# Tuning a nanobody against a YwqK family antitoxin

The target is a toxin-antitoxin system YwqK family antitoxin from Opitutae, possibly one domain of it.

Target sequence: MLGFVSLLALMGCGSDEPEEAKPVSTDPALNPVVTSEPIPVAPDLTYIPGSDRDASEIMRDFGQPLSTLPVMDSNQSVLGPDGKVYSPGDEGALFTGKLRELYPDGRPAFESSYLEGVPHGNQLRWHESGHLALESLFEDGRLVGMKTRWWPDGRKREEEYWSDGRFRGRRLWDSDGRLTREELVNF

Starting nanobody, numbered sequentially: QVQLQESGGGLVQPGGSLRLSCAASGSSISTYSMGWYRQDPGKGRELVALITSGGSTLYAGSVKGRFTISRDNAKNTVYLEMSSLKPEDTAVYYCNAQRFSGLLGWIQFWGQGTQVTVSS

The two are predicted to dock like this:
């Protein structure tokens, strides 16, 4: 009963994995894929999310340019008992806007778009180096599309494929850019 | 890690007042939003009041105007002043510390709870 930590997949709001997946050996022979479904044959190594909307389509739900959305620092945010994010001050005001966190020097560390208190649109995290560390896409609080992690130097580390909050597969690369693991499920 | 200990609960008559305290240890609460939640047996916890690290407050509609949350970061303590208490306020009251971290998501710590009983 392995590897269905897909539970992490369902937690779109405020619930990232507690730590980055540690790189395993870069040699595929040392970290073989589980053989009951060895390498999915089609479509080669390419994965395209199913019928989910892409980021630009999802972002149109805000009804205004993204640059005009309110920005709230994470230290002012409130998680309600319903698991939704609220603006402080007004009773019952669900947050629509961008939640952000900054490094001590003021550079961005995290940004996530929220619609009516749930993640909706892009979620981004940066390494201290300034390179993007994580990009996720949410629709109505559910992880969809591609969740990508990068090494601190900006090389790709992991792609996860999601549809309607359900894990569909992943690819892992080592810090030299070599693909070290691929796990794909039915699309 | 933050450890939270509530005190000040007890039995009080309707219309009475109580002051709950939540003493924190292990780390400063200055970067946390601090809150009070309450729970009836068999139900989930409901928000009563919350005060952000920046000092903004949020109250449940059922307690607005009767309860006041405050924080004293120098004493690492959060308070809930409860007045005009009603039998419906009877519950176990929990102190909560919460903070969003872009790396870890929402981080929460809970106290052990203190019983408040409003009965004649």
């Amino acid at each position: 009963m392995l590897g269905f930590v897909s539970l992490l997949a369902l937690m779109g709001c405020g619930s990232d994995e507690p730590e980055e997946a540690k790189p395993v050996s870069t040699d595929p022979a040392l970290n073989p894929v589980v053989t009951s479904e060895p390498i999915p044959v089609a479509p080669d190594l390419t994965y395209i999310p199913g019928s989910d909307r892409d980021a630009s389509e999802i972002m149109r739900d805000f009804g205004q340019p993204l640059s005009t959305l309110p920005v709230m620092d994470s230290n002012q945010s409130v998680l309600g008992p319903d698991g939704k994010v609220y603006s402080p001050g007004d009773e019952g005001a669900l947050f629509t806007g961008k939640l952000r966190e900054l490094y001590p020097d003021g550079r961005p560390a995290f940004e996530s778009s929220y619609l009516e208190g749930v993640p909706h649109g892009n979620q981004l995290r940066w390494h201290e180096s300034g390179h993007l560390a994580l990009e996720s896409l949410f629709e109505d609080g559910r992880l969809v599309g591609m969740k990508t992690r990068w090494w601190p130097d900006g090389r790709k580390r992991e792609e996860e494929y999601w549809s309607d909050g359900r894990f569909r597969g992943r690819r892992l690369w080592d810090s030299d850019g070599r693909l070290t693991r691929e796990e794909l499920v039915n699309f | 890690q933050v450890q939270l200990q509530e005190s000040g609960g007890g039995l009080v008559q309707p219309g009475g007042s109580l002051r709950l305290s939540c003493a924190a240890s292990g780390s400063s609460i200055s970067t946390y939003s601090m809150g009070w939640y309450r729970q009836d047996p068999g139900k989930g916890r409901e928000l009563v009041a919350l005060i952000t690290s920046g000092g903004s407050t949020l109250y449940a509609g059922s307690v607005k105007g009767r309860f006041t949350i405050s924080r004293d970061n120098a004493k690492n303590t959060v308070y809930l002043e409860m007045s005009s208490l009603k039998p419906e306020d009877t519950a176990v009251y929990y102190c909560n510390a919460q903070r969003f971290s872009g790396l870890l998501g929402w981080i929460q710590f809970w106290g052990q709870g203190t019983q408040v009983t409003v009965s004649s």

All structures here, and all verdicts on whether binding rises, falls or holds, come from computation rather than measurement.

## 1. What does T57->I + G102->S + L103->E do?

In the nanobody, T57 grazes target G89, the G102 backbone hydrogen-bonds to target E101, and L103 brushes target R125.

Predicted binding improves, and this mutant becomes the working design. S102 rests against target F110, I57 has no lasting contact, and E103 still only brushes R125. The nanobody also shifts, gaining hydrogen bonds to the target's N75 backbone, so no single substitution can take the credit.

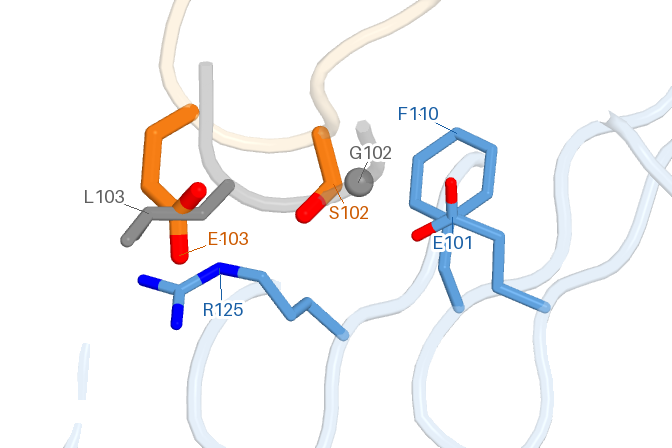
G102->S and L103->E near target E101, F110 and R125, with old side chains gray, new ones orange and target residues blue. The close-ups each come from a single predicted structure, whose polar contacts are dashed; the text goes by what most predictions agree on, which may be fewer bonds.

## 2. How does G55->S + S102->G + W106->N fare?

G55 skims target Q76, S102 meets target F110, and W106 lies against target S77, L79 and V85.

Predicted binding is reduced, with no reliable placement of the nanobody. Losing tryptophan is the likeliest cause, since small, polar asparagine cannot cover the same greasy surface.

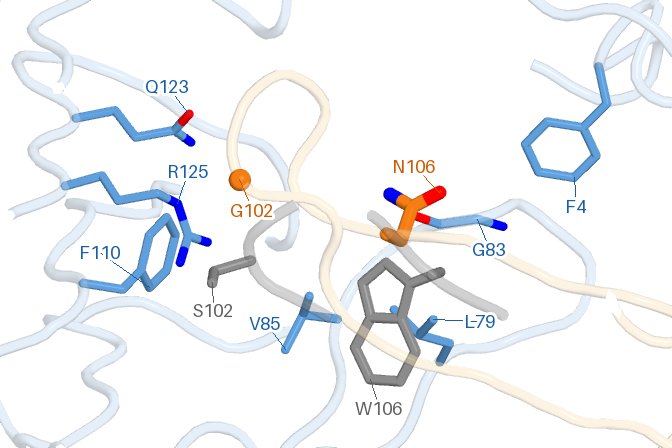
W106->N and S102->G with target L79, V85 and F110.

## 3. What happens with F100->Y?

F100, in CDR3, sits against target F110.

The mutant shows greatly reduced predicted binding and no trustworthy binding geometry. Tyrosine adds only a hydroxyl, so this site may lack room or a hydrogen-bond partner at the ring's tip.

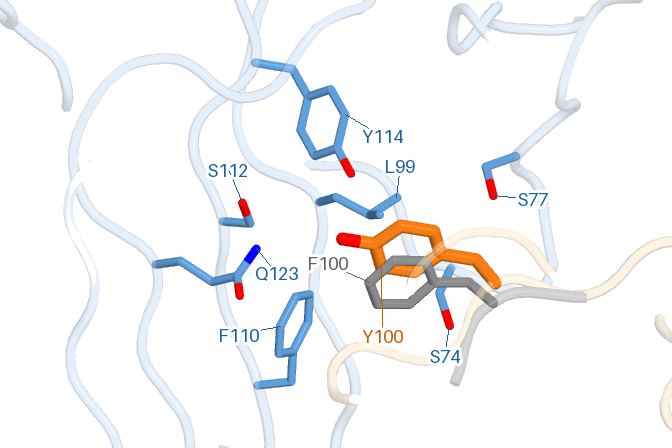
F100->Y overlaid on the working design's pose, near target S74, L99 and F110.

## 4. What about G54->P?

G54, in CDR2, hydrogen-bonds through its backbone to target N75 and Q76.

Predicted binding is improved, and proline joins the working design. It nestles against both residues, while nanobody W106 regains contact with target V78. Added surface and a stiffer loop probably outweigh the lost hydrogen bonds.

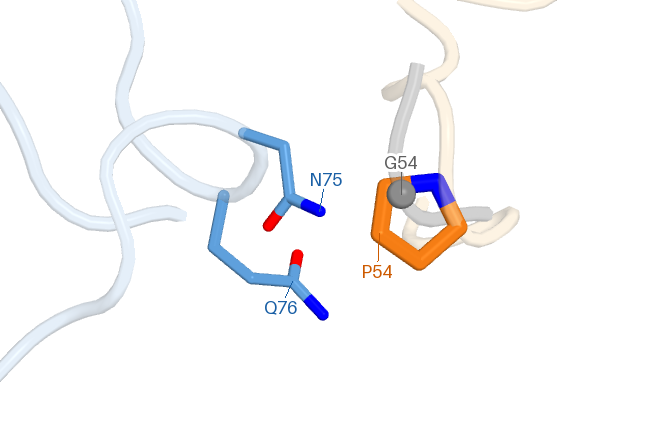
G54->P beside target N75 and Q76.

## 5. Where does S56->I + L58->A + F100->L lead?

S56 hydrogen-bonds to target Q76 and touches P88. L58 contacts target G92, and F100 fits among target S74, L99 and F110.

Predicted binding is sharply reduced, and the complex cannot be modelled reliably. The mutant gives up a hydroxyl, much of a leucine and an aromatic ring, any of which could matter.

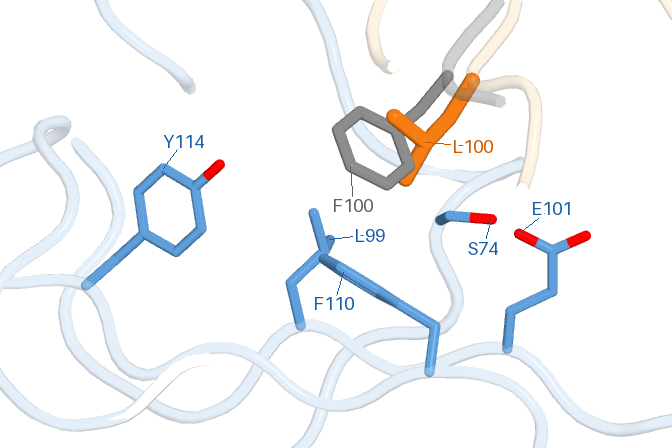
F100->L overlaid on the working design's pose, near target S74, L99 and F110.

## 6. What does P54->Q change?

P54 leans on target N75 and Q76.

This substitution alone greatly reduces predicted binding. Glutamine keeps only the N75 contact, and nanobody T52 loses its hydrogen bond to Q76. Proline's compact ring may help seat the neighboring residues too.

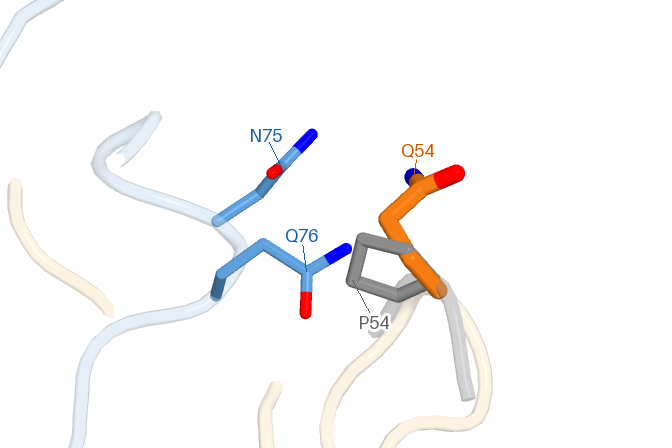
P54->Q by target N75 and Q76, with the old binder overlaid on the new pose.

## 7. How does S56->T + Q98->V + S102->N play out?

S56 engages target Q76 and P88, Q98 touches target L79 and hydrogen-bonds to its backbone, and S102 contacts target F110.

Predicted binding improves, and all three carry forward. T56 preserves serine's contacts, V98 lies against target V78 and L79, and N102 meets target E101. Nanobody L50 and T52 also settle onto target P88. Better nonpolar packing plausibly makes up for lost hydrogen bonds to L79.

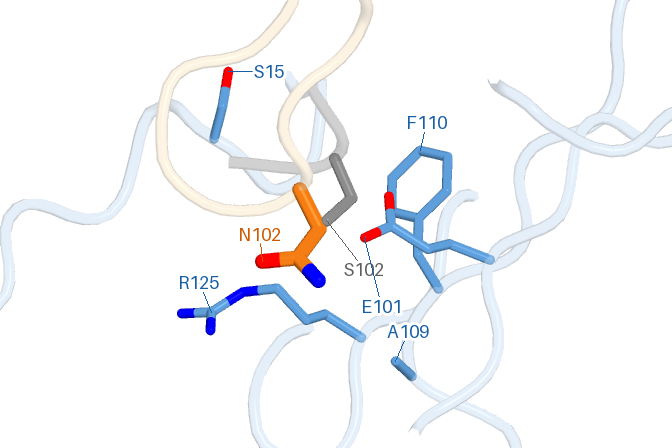
S102->N near target E101, F110 and R125, with the old binder overlaid on the new pose.

## 8. What comes of N96->L + L104->I + F109->I?

N96 has no persistent partner, L104 grazes target L7, and F109 covers target G3, F4 and V5.

With predicted binding improved, this is the new working design. The new side chains contribute little directly: L96 skims target V78 and L79, I104 skims target S15, and I109 has no stable contact. The benefit may be indirect, as nanobody W106 reaches target L99 and Q108 hydrogen-bonds to the target's L79 backbone.

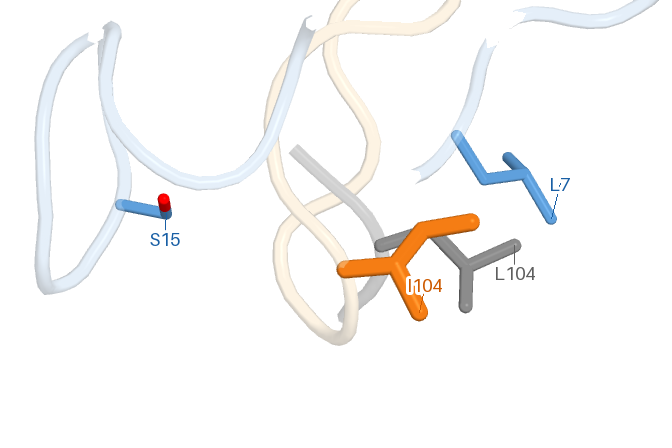
L104->I with target L7 and S15.

## 9. What is the effect of L50->I + L58->H + I109->Y?

L50 bridges target V78 and P88, L58 touches target P88 and E91, and I109 has no regular partner.

Predicted binding is much reduced. I50 retains only V78, H58 only P88, and Y109 finds no partner. Nanobody T52 also leaves P88, suggesting that looser packing around this target proline is costly.

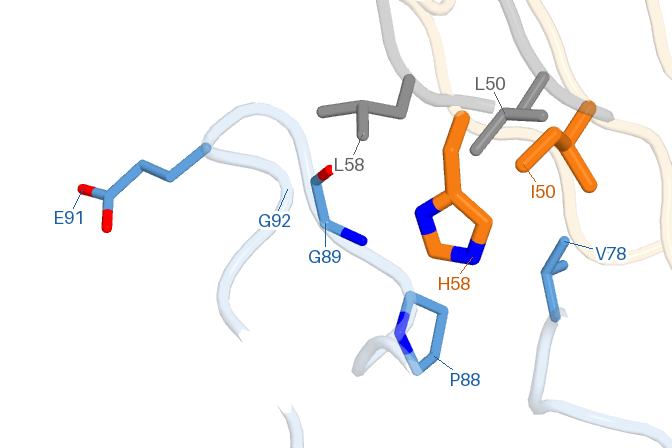
L58->H and L50->I near target V78, P88 and E91.

## 10. How about P54->N + V98->Q + I109->F?

P54 contacts target N75 and Q76, V98 contacts target V78 and L79, and I109 makes no consistent contact.

The result is strongly reduced predicted binding, with no dependable pose. Q98 and F109 both appeared in earlier working designs, so suspicion falls on the loss of proline, though the reversions may fit the shifted interface poorly too.

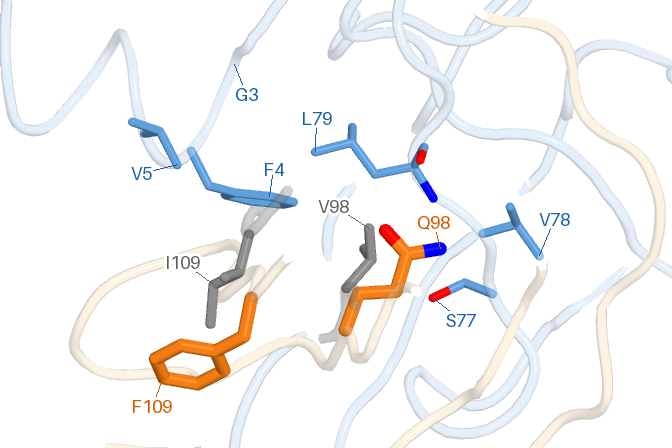
V98->Q and I109->F with target F4, V78 and L79.

## 11. What follows from L58->P + I107->K + I109->A?

L58 rests on target P88 and E91, while neither isoleucine holds a target contact.

Predicted binding is reduced by a wide margin. P58 touches target P88 and G89, and K107 and A109 stay unengaged. Nanobody K64 gains a salt bridge to target D90, but W106 loses target L99 and its hydrogen bond to Y114. Disturbing that tryptophan may cost more than the charge pair returns.

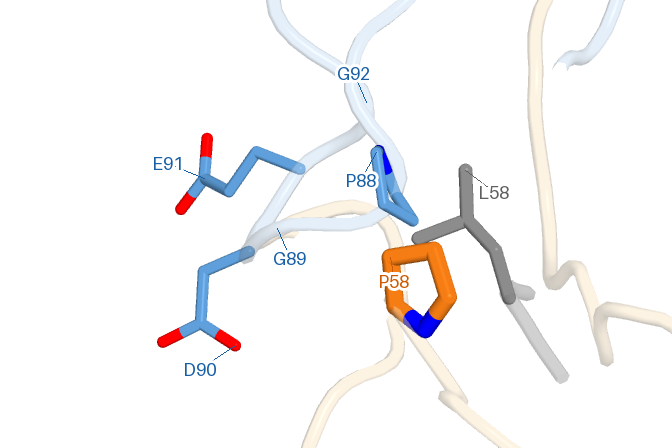
L58->P beside target P88, G89, D90 and E91.

## 12. What does V98->T + F100->H bring?

V98 lies on target V78 and L79, and F100 on target S74 and F110.

Predicted binding is improved, and the working design takes both. T98 keeps the V78 contact. H100 fits against target L99 and F110 and hydrogen-bonds to E101, which the nanobody's N102 backbone now also engages. Histidine probably suits this mixed patch by offering both a flat ring and a hydrogen-bond donor, though it is never tested alone.

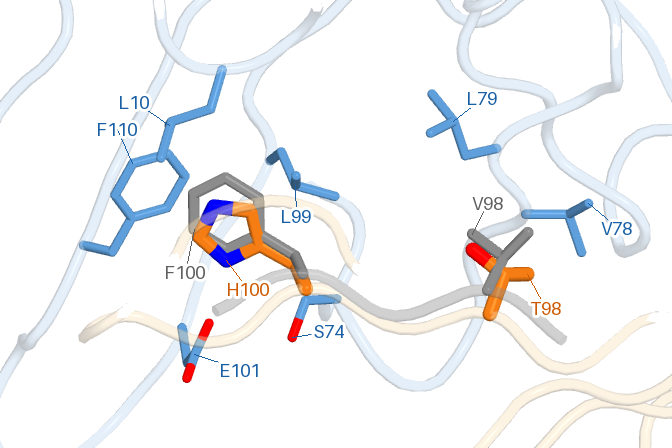
F100->H and V98->T among target V78, L99, E101 and F110.

## 13. How does S33->K + T98->Q + W106->P turn out?

S33 hydrogen-bonds to the target's S77 backbone, and T98 touches target V78. W106 spans target L10, S77, L79, V85 and L99 and hydrogen-bonds to Y114.

Predicted binding is heavily reduced, and the nanobody's position becomes uncertain. Proline can replace neither tryptophan's broad face nor its NH, and the longer side chains at 33 and 98 may add crowding.

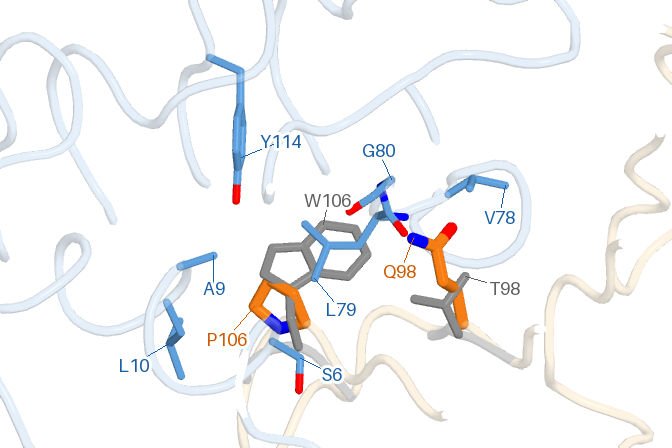
W106->P and T98->Q overlaid on the working design's pose, near target L10, L79 and Y114.

## 14. What happens with S33->R + P54->D + I104->A?

S33 bonds to the target's S77 backbone, P54 meets target N75 and Q76, and I104 brushes target E20.

No convincing complex emerges, and predicted binding is greatly reduced. Two small, closely fitted residues become charged ones, which probably matters more than trimming the peripheral isoleucine.

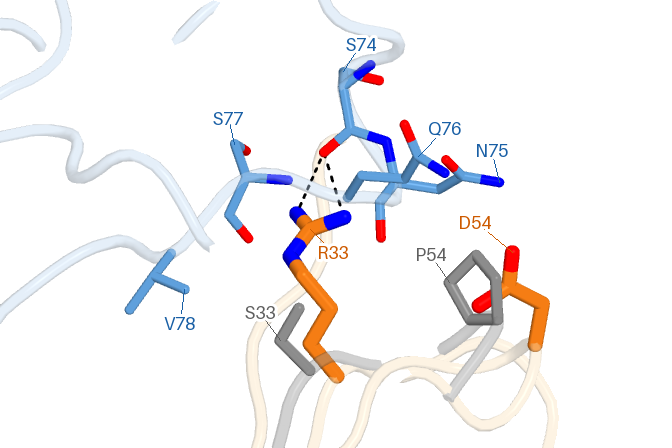
S33->R and P54->D along target N75, Q76 and S77.

## 15. Where does P54->N + T56->N + I104->L land?

P54 sits on target N75 and Q76, T56 hydrogen-bonds to Q76 and contacts target P88, and I104 skims target E20.

Predicted binding is reduced. N54 keeps both contacts and adds a backbone hydrogen bond to N75, while L104 grazes target L7. However, N56 only brushes target Q76 and G89, and nanobody T52 loses its Q76 hydrogen bond. The weaker hold on Q76 is a likely explanation.

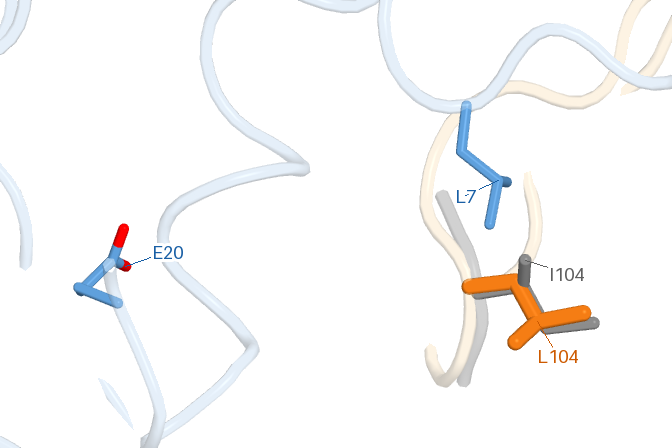
I104->L with target L7 and E20.

## 16. What about T52->S + P54->F + Q108->I?

T52 hydrogen-bonds to target Q76 and touches P88, and P54 contacts target N75 and Q76. Q108 hydrogen-bonds to the backbone of target L79 and G80.

Predicted binding is severely reduced, leaving no credible pose. Isoleucine's side chain cannot form those bonds, serine sheds a methyl group, and phenylalanine may be too bulky. Their separate effects are unknown.

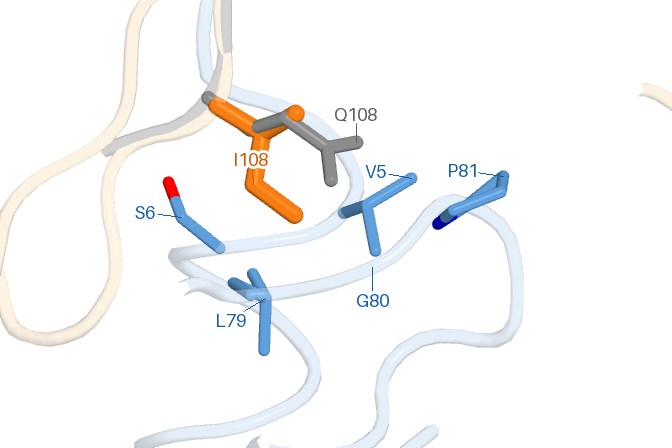
Q108->I overlaid on the working design's pose, near target L79, G80 and P81.

## 17. What does L58->P + T98->S + H100->S do?

L58 contacts target P88 and E91, and T98 target V78. H100 engages target L99, F110 and E101.

This mutant's predicted binding is far lower. S98 keeps V78 and adds a hydrogen bond to the target's L79 backbone, but P58 retains only P88 and S100 merely grazes target S74. Nanobody W106 also loses its bond to target Y114. Removing the ring at 100 is probably a major cost.

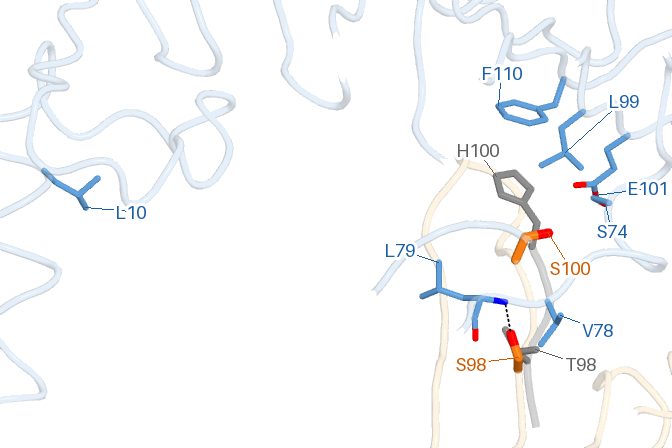
H100->S and T98->S near target V78, L99, E101 and F110.

## 18. How does L96->G + I104->G fare?

L96 lightly touches target V78 and L79, and I104 target E20.

Predicted binding is greatly reduced, and the nanobody docks differently. G96 skims target P81, and G104 has no lasting partner. Such faint contacts do not explain the loss, but two glycines may leave CDR3 too flexible.

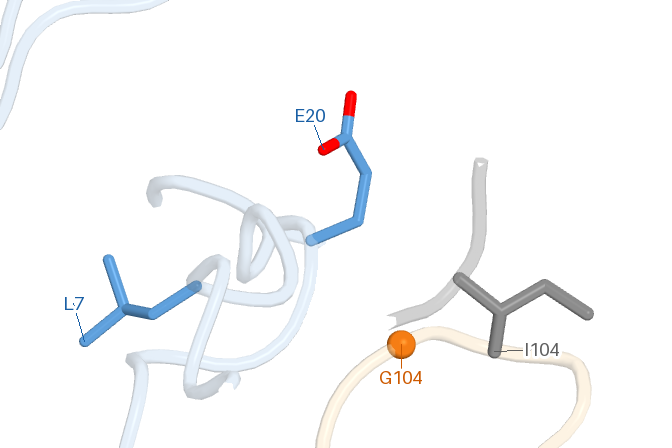
I104->G with target L7 and E20.

## What does this target want from a binder?

The best design is mutant 12, which accumulates the substitutions from mutants 1, 4, 7, 8 and 12. Its predicted binding is greatly improved over the start, and its interface is modelled with confidence.

Final sequence: QVQLQESGGGLVQPGGSLRLSCAASGSSISTYSMGWYRQDPGKGRELVALITSPGTILYAGSVKGRFTISRDNAKNTVYLEMSSLKPEDTAVYYCLATRHSNEIGWIQIWGQGTQVTVSS

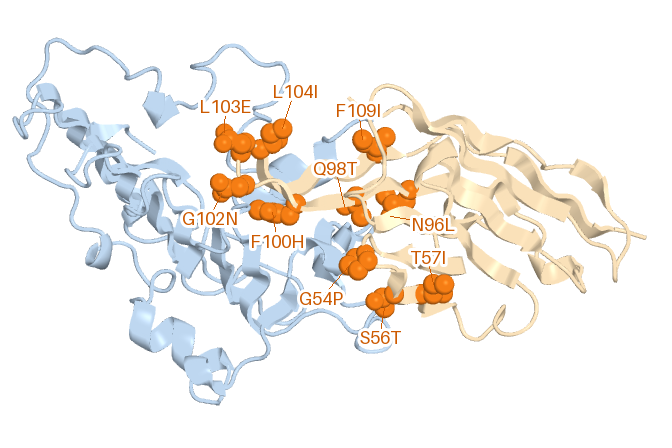
The final complex, with the target pale blue, the nanobody pale orange and side chains that differ from the start as orange spheres.

In CDR2, the predictions favor proline at 54 against target N75 and Q76, small hydroxyl-bearing residues at 52 and 56 to hydrogen-bond with Q76, and leucines at 50 and 58 around target P88. In CDR1, S33 bonds to the target's S77 backbone, while framework Y37, R45 and W110 surround target P81.

In CDR3, they favor tryptophan at 106 across the target's hydrophobic patch, a compact branched residue at 98 on target V78, and glutamine at 108 for the target's L79 and G80 backbone. Position 100 appears to need a ring against target F110, with histidine also reaching E101.

The clearest things to avoid, each tested alone, are tyrosine at 100 and glutamine at 54. Combined substitutions also argue against long charged residues at 33, replacing W106 or L58, and putting glycines at 96 and 104 together.